Client: The target is a bacteriocin immunity protein from Photorhabdus: MIEFTQVQIDKFNKLEKDEFIEKMKNQILSEHADLVPEHESLSHRLKAAYDYLLELNFQEQNMLQSYLYLVAFNPNFQYASSIKSALESPGQKPEQQFKDCLSIAKNKMNRRR

The starting minibinder is: NLVENESEDEVRYYAAGLIYYVEKVLKSGNPEAKKALKKVFKKLQTKDLKEFKKAVAELERILRRYLN

Backbone model:
Amino acid sequence: MIEFTQVQIDKFNKLEKDEFIEKMKNQILSEHADLVPEHESLSHRLKAAYDYLLELNFQEQNMLQSYLYLVAFNPNFQYASSIKSALESPGQKPEQQFKDCLSIAKNKMNRRR
Amino acid sequence: NLVENESEDEVRYYAAGLIYYVEKVLKSGNPEAKKALKKVFKKLQTKDLKEFKKAVAELERILRRYLN
């Protein structure tokens, strides 16, 4: 048994992650560059967000991408911190908490007339 | 105004959810909607909670107007 297997797995995962983040960055900038502040930090904050979502066991690509768009549009960490508090609350899976956040916002936006 | 009466945590949670729907509005290609969103995104960068709540209320109004 080779003790270096975990190092090889980590290296592969890093390359796959870097490729995905670069693709997401290019897509977001091609579509919405004028709404994305701080282009120089974009790769960094997308990567940090992606690592965080993997730690939370996000599995759905549409939820991963939606969160990354949010991070691209808003480098203000206060939004991420508020979501982080909700996602880390006990009693519910983080990905479901994010889905609920989106549903609650849509319902509030549409009901209060 | 319900946004102005909510706690800081509640407002920030709501704002994060609203920002998700920005992409949906942008996909419609409406230039007036994009112009309005660009202005409110600048206001959302404030560190003043009172001004942030005003910006969130404005974002809500924009999304309500343009989200189909």

Consultant: The structures and binding effects described here, however plausible, are predictions rather than measurements.

Client: True or false: changing the binder's G to V at position 17 and L to W at 44 loosens binding.

Consultant: True, predicted binding is weaker. G17, in helix 1, grazes target C101, L102 and A105, while L44 has no steady partner. The variant cannot be placed confidently, so crowding by the larger side chains is only a guess.

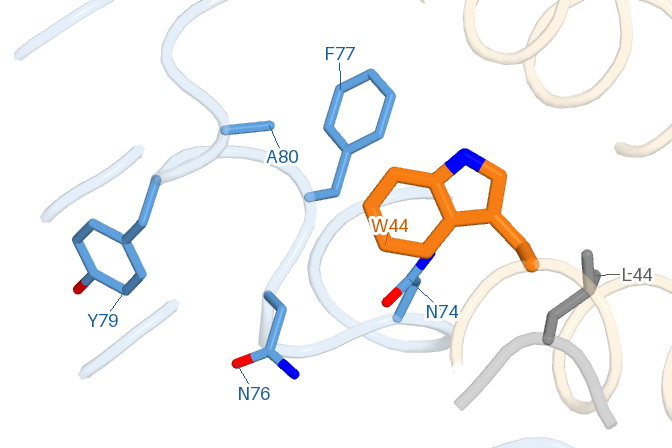
L to W at position 44, with the old side chain gray, the new one orange, and target residues including N74 and F77 blue. In every panel, a dashed line is a polar contact in that particular model; a bond that most other predictions lack is treated as absent in the text.

Client: I'm tempted to drop I to R at position 19 with L to I at 44. Would I miss a better binder?

Consultant: No, predicted binding declines. I19 rests against target L70, and no reliable pose emerges after the changes. Burying a charge there may be costly, though position 44 changes too.

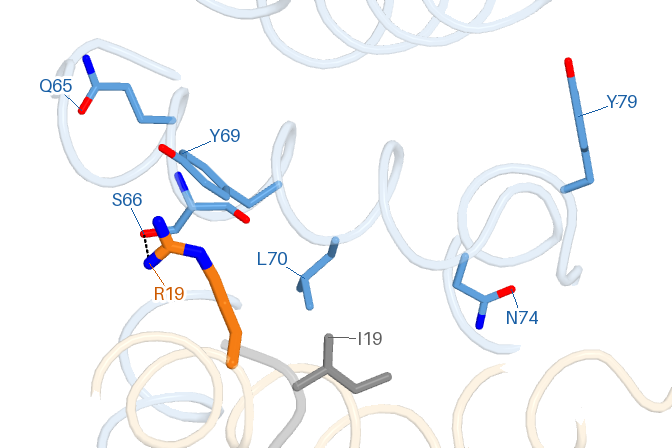
I to R at position 19, near target Y69, L70 and N74.

Client: Does L to R at position 26 with R to K at 64 weaken or strengthen association?

Consultant: It weakens the modelled association and leaves the pose uncertain. Originally, L26 meets target H32 and L35, and R64 hydrogen-bonds to the backbone of target M109. Arginine may suit the first patch poorly, or lysine may miss that bond.

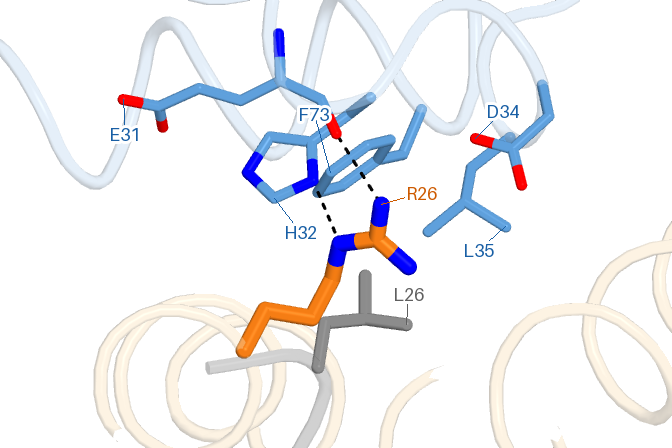
L to R at position 26, near target H32 and L35.

Client: Would you keep or drop D to E at position 9 with F to M at 41?

Consultant: Keep it; predicted binding improves, making this the parent sequence. Position 9, previously unengaged, gains packing and a backbone hydrogen bond with target S82. M41 retains target F73 and adds L35, perhaps because methionine bends to fit. Binder E6 and E60 also gain salt bridges to target R112, so the credit is hard to divide.

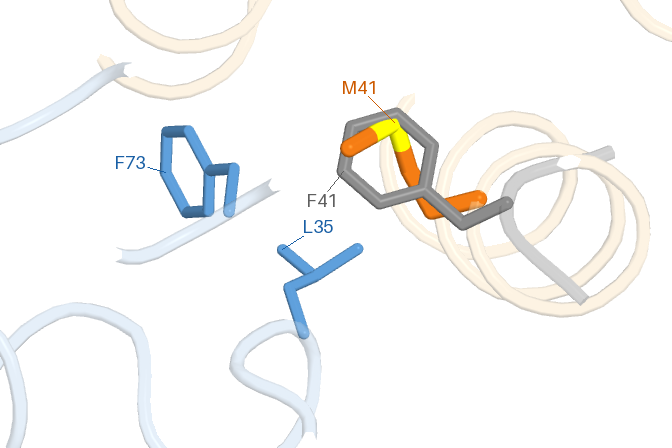
F to M at position 41, beside target L35 and F73.

Client: True or false: Y to M at position 14, R to A at 64 and L to K at 67 together loosen binding.

Consultant: True, by a large predicted margin. Y14 lies against target A105 and K108, both Y14 and R64 hydrogen-bond to target M109's backbone, and L67 brushes that methionine. The variant has no dependable pose, but methionine and alanine side chains could not supply those bonds.

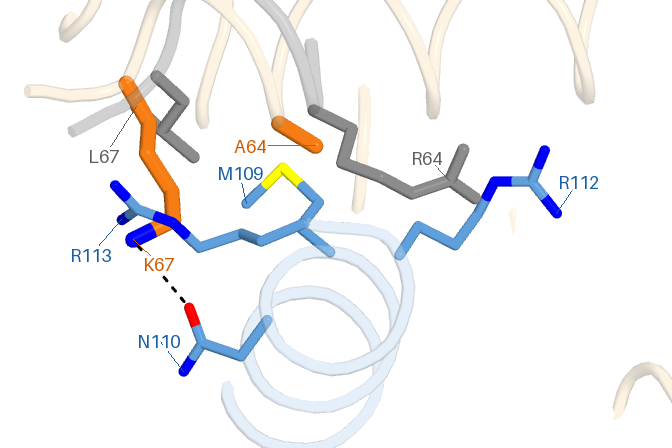
R to A at position 64 and L to K at 67, near target M109, R112 and R113.

Client: Would I miss a better binder by dropping V to E at position 3, A to G at 16 and E to F at 23?

Consultant: No, predicted binding is about the same, so the parent sequence stays. Position 3 loses a faint touch on target R112, and G16 gives up packing against target F77 and I83. F23 keeps target Y69 while removing a negative charge near target E31, so gains and losses may cancel.

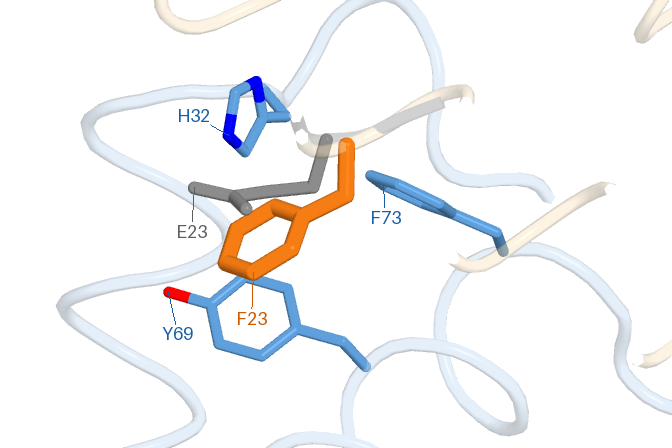
E to F at position 23, near target H32, Y69 and F73.

Client: Do Y to F at position 13, L to I at 37 and L to Q at 63 weaken or strengthen association?

Consultant: They greatly weaken it in the prediction. Y13 nestles among target S82, I83, C101 and I104, L37 skims target L35, and L63 covers target M109. Polar glutamine may suit that methionine poorly, but there is no trustworthy pose to check.

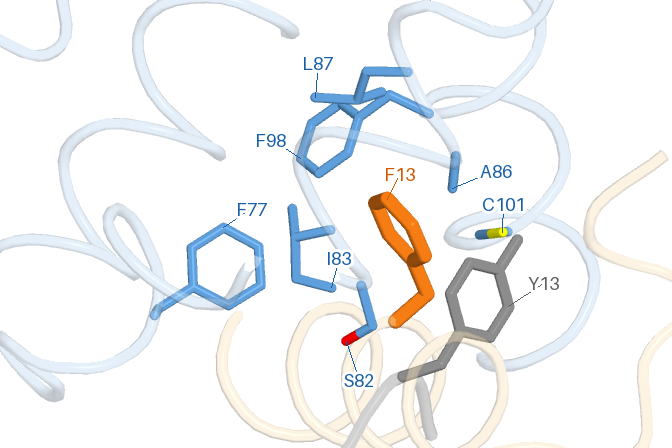
Y to F at position 13, near target S82, I83 and C101.

Client: Keep or drop V to I at position 22 with E to W at 60?

Consultant: Drop it; computed binding suffers badly. Position 22 loses its light touch on target F73. W60 stays against target M109 and bonds to the K108 backbone, but forfeits the R112 salt bridge. Binder E6, E9 and Y14 each lose a polar contact too, which may compound the damage.

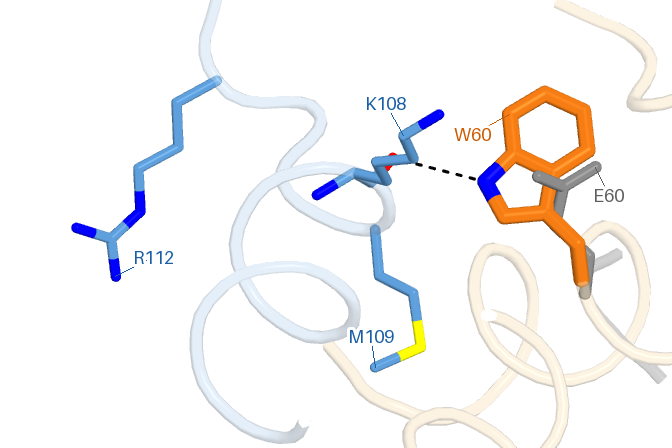
E to W at position 60, beside target K108, M109 and R112.

Client: True or false: the variant with E to D at position 6 and Y to L at 13 binds less tightly than the parent sequence.

Consultant: False; it is predicted to bind more tightly and becomes the parent sequence. D6 keeps the salt bridge to target K108 but loses R112. L13 holds target C101 and trades S82, I83 and I104 for A86. These contacts don't readily explain the gain.

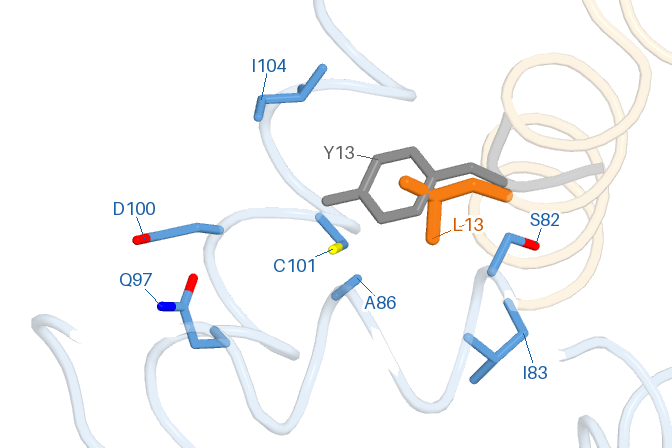
Y to L at position 13, near target A86, C101 and I104.

Client: I'm tempted to drop E to D at position 9, L to Y at 13 and E to R at 23. Would I miss a better binder?

Consultant: Yes, predicted binding is better, so keep this as the parent sequence. D9 adds hydrogen bonds with target S81 and S82, and Y13 regains target S82, I83 and I104. R23 still leans on target Y69, without the like charge near E31. Any of these could help.

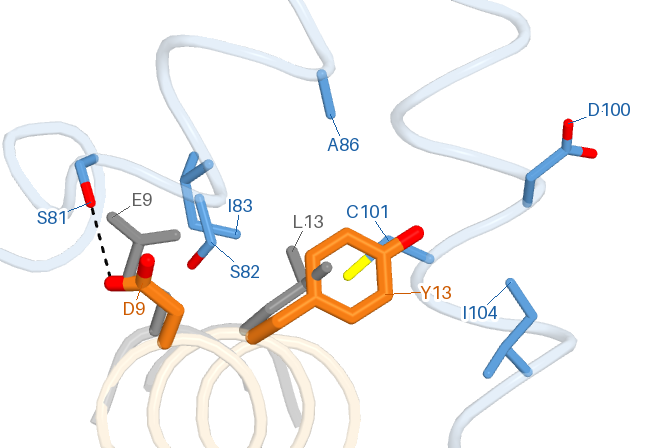
L to Y at position 13 and E to D at 9, near target S81, S82, I83 and I104.

Client: Do L to E at position 2, Y to F at 13 and L to I at 63 weaken or strengthen association?

Consultant: They sharply weaken the computed association. Previously unengaged position 2 just reaches target R112, and position 63 keeps target M109. F13 exchanges target S82 and I83 for A86, while binder A16 and Y21 lose packing, suggesting that helix 1 sits less snugly.

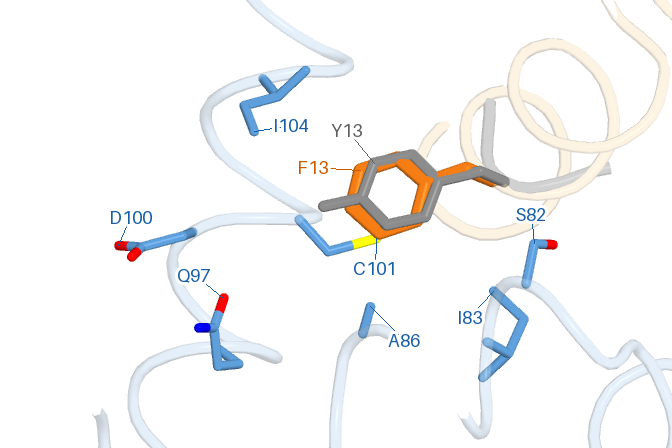
Y to F at position 13, near target I83, A86 and I104.

Client: Would you keep or drop Y to D at position 14 with Q to M at 45?

Consultant: Drop it; expected binding suffers. M45 extends from target P37 to N74 and P75. D14 forms a salt bridge with target K108, but binder D6 loses its own, and the tyrosine's packing and bond to target M109 disappear. Those losses probably outweigh the gains.

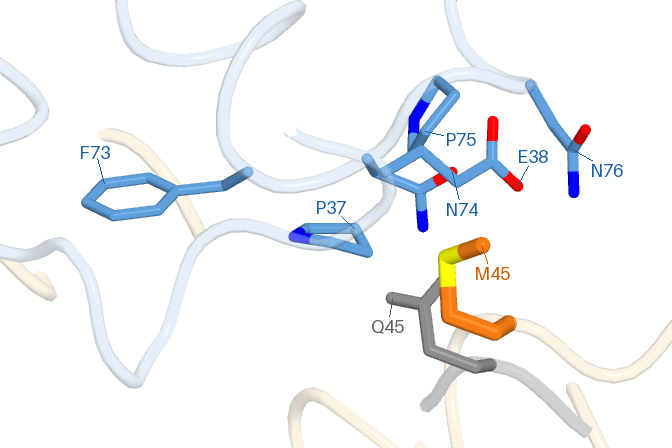
Q to M at position 45, near target P37, N74 and P75.

Client: True or false: Y to F at positions 13 and 21, with R to P at 23, loosens binding.

Consultant: True, predicted binding is far weaker. F13 loses target S82 and I104, and F21 lacks the hydroxyl to bond with target L102's backbone. P23 keeps target Y69 and adds F73, but proline may strain helix 1.

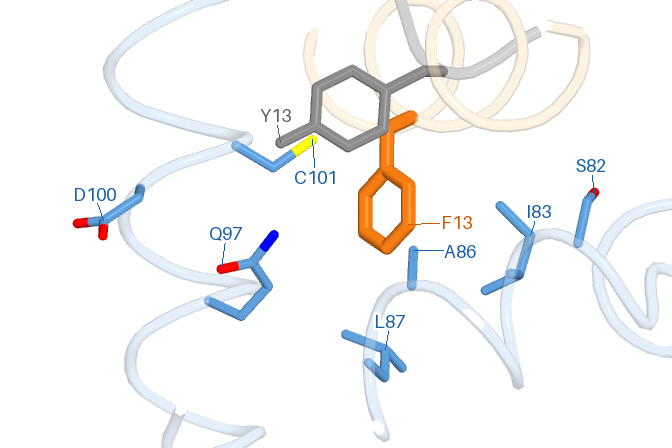
Y to F at position 13, near target I83, A86 and C101.

Client: Would dropping D to N at position 9, L to W at 18 and K to L at 38 mean missing a better binder?

Consultant: No, modelled binding falls steeply, with no convincing pose. In the parent sequence, D9 bonds to target S81 and S82, L18 meets target M109, and K38 pairs with target D34. Leucine cannot form that salt bridge, and tryptophan may be too bulky.

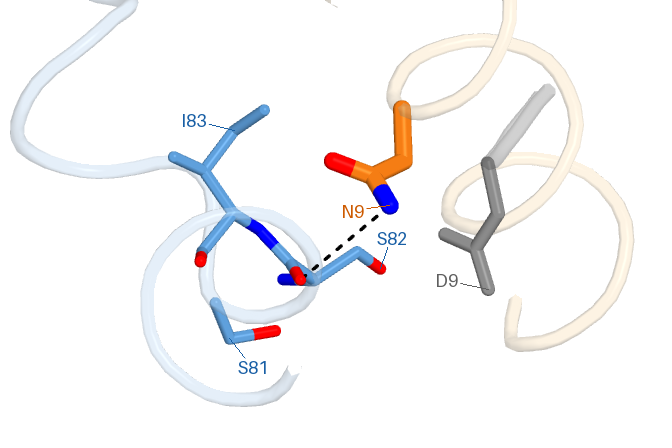
D to N at position 9, beside target S81, S82 and I83.

Client: Does I to R at position 19 with R to E at 23 weaken or strengthen association?

Consultant: It is predicted to weaken it severely, leaving the placement unresolved. I19 normally contacts target L70, F73 and N74, and R23 target Y69. Earlier parent sequences accommodate E23, so charge at the largely hydrophobic site around position 19 is the likelier cause.

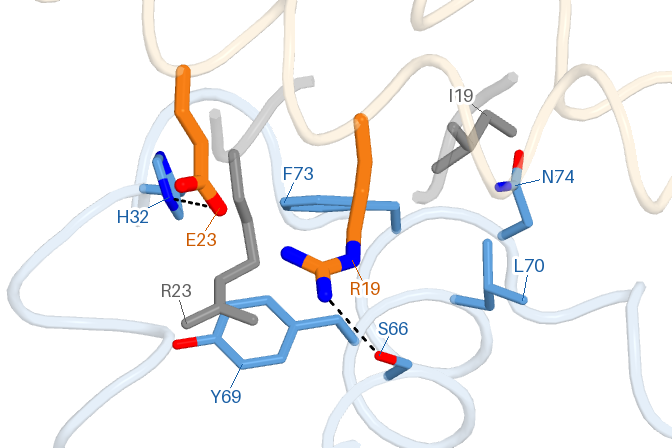
I to R at position 19 and R to E at 23, near target Y69, L70 and F73.

Client: Keep or drop R to M at position 12, R to E at 23 and K to D at 34?

Consultant: Either way; predicted binding hardly shifts, and the parent sequence stays. Position 12 moves from target A80 to F77, E23 sits near target E31's like charge, and binder position 34 loses its salt bridge to target D34. New packing against target F77 and L70 may compensate.

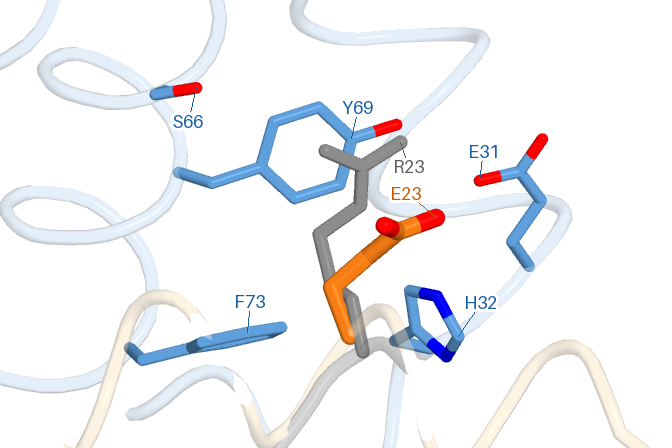
R to E at position 23, near target E31 and Y69.

Client: True or false: L to I at position 18 with R to Y at 64 loosens binding.

Consultant: True, computed binding is weaker. I18 keeps target M109 and adds A105. Y64 engages target R113 instead of the M109 backbone, and binder L67 also leaves that methionine, so a looser hold there may be responsible.

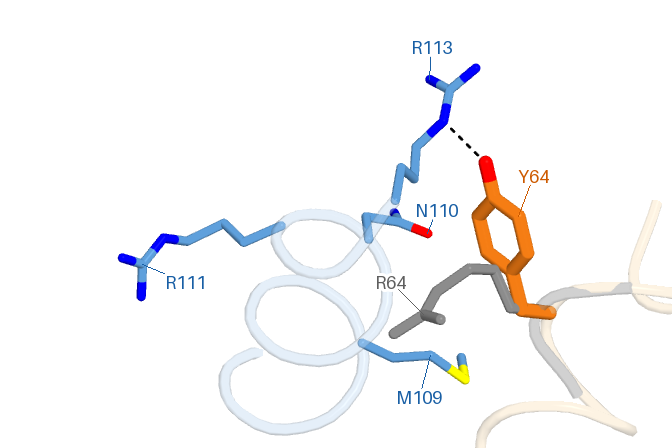
R to Y at position 64, near target M109 and R113.

Client: Which variant ranks best overall?

Consultant: The one predicted to bind far better than the start carries E to D at position 6, E to R at 23 and F to M at 41: NLVENDSEDEVRYYAAGLIYYVRKVLKSGNPEAKKALKKVMKKLQTKDLKEFKKAVAELERILRRYLN

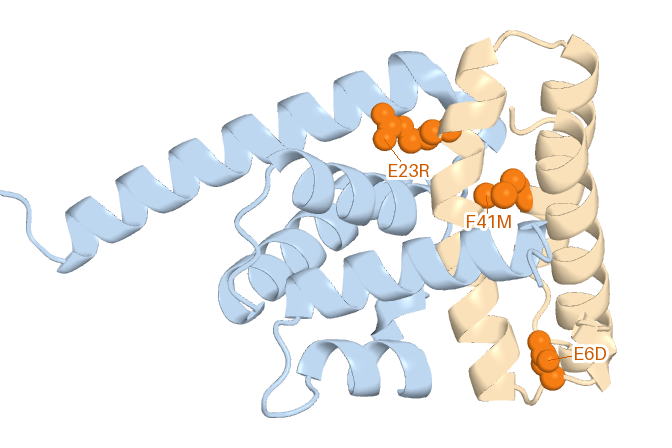
The final complex, with the target pale blue, the binder pale orange, and side chains differing from the start as orange spheres.

Client: What does this target want from a binder?

Consultant: The predictions favor a hydrophobic and aromatic face on helix 1: Y13 against target I83, C101 and I104, I19 against target L70 and F73, and L26 against target L35. Binder Y14 and Y21 add hydrogen bonds to the target backbone. Target M109 is best surrounded by the binder's leucines at 18, 63 and 67, with R64 bonding to its backbone.

Around that core, they favor aspartates at 6 and 9 facing target K108 and S81, arginine at 23 against target Y69, lysine at 38 opposite target D34, and methionine at 41 spanning target L35 and F73.

They disfavor charge at 14, 19 or 26, added bulk at 17, 18 or 60, proline within helix 1, and replacing R64. Phenylalanine at 13 appears only in variants predicted to bind much worse, although leucine is tolerated. Every change comes alongside others, so each preference remains an inference.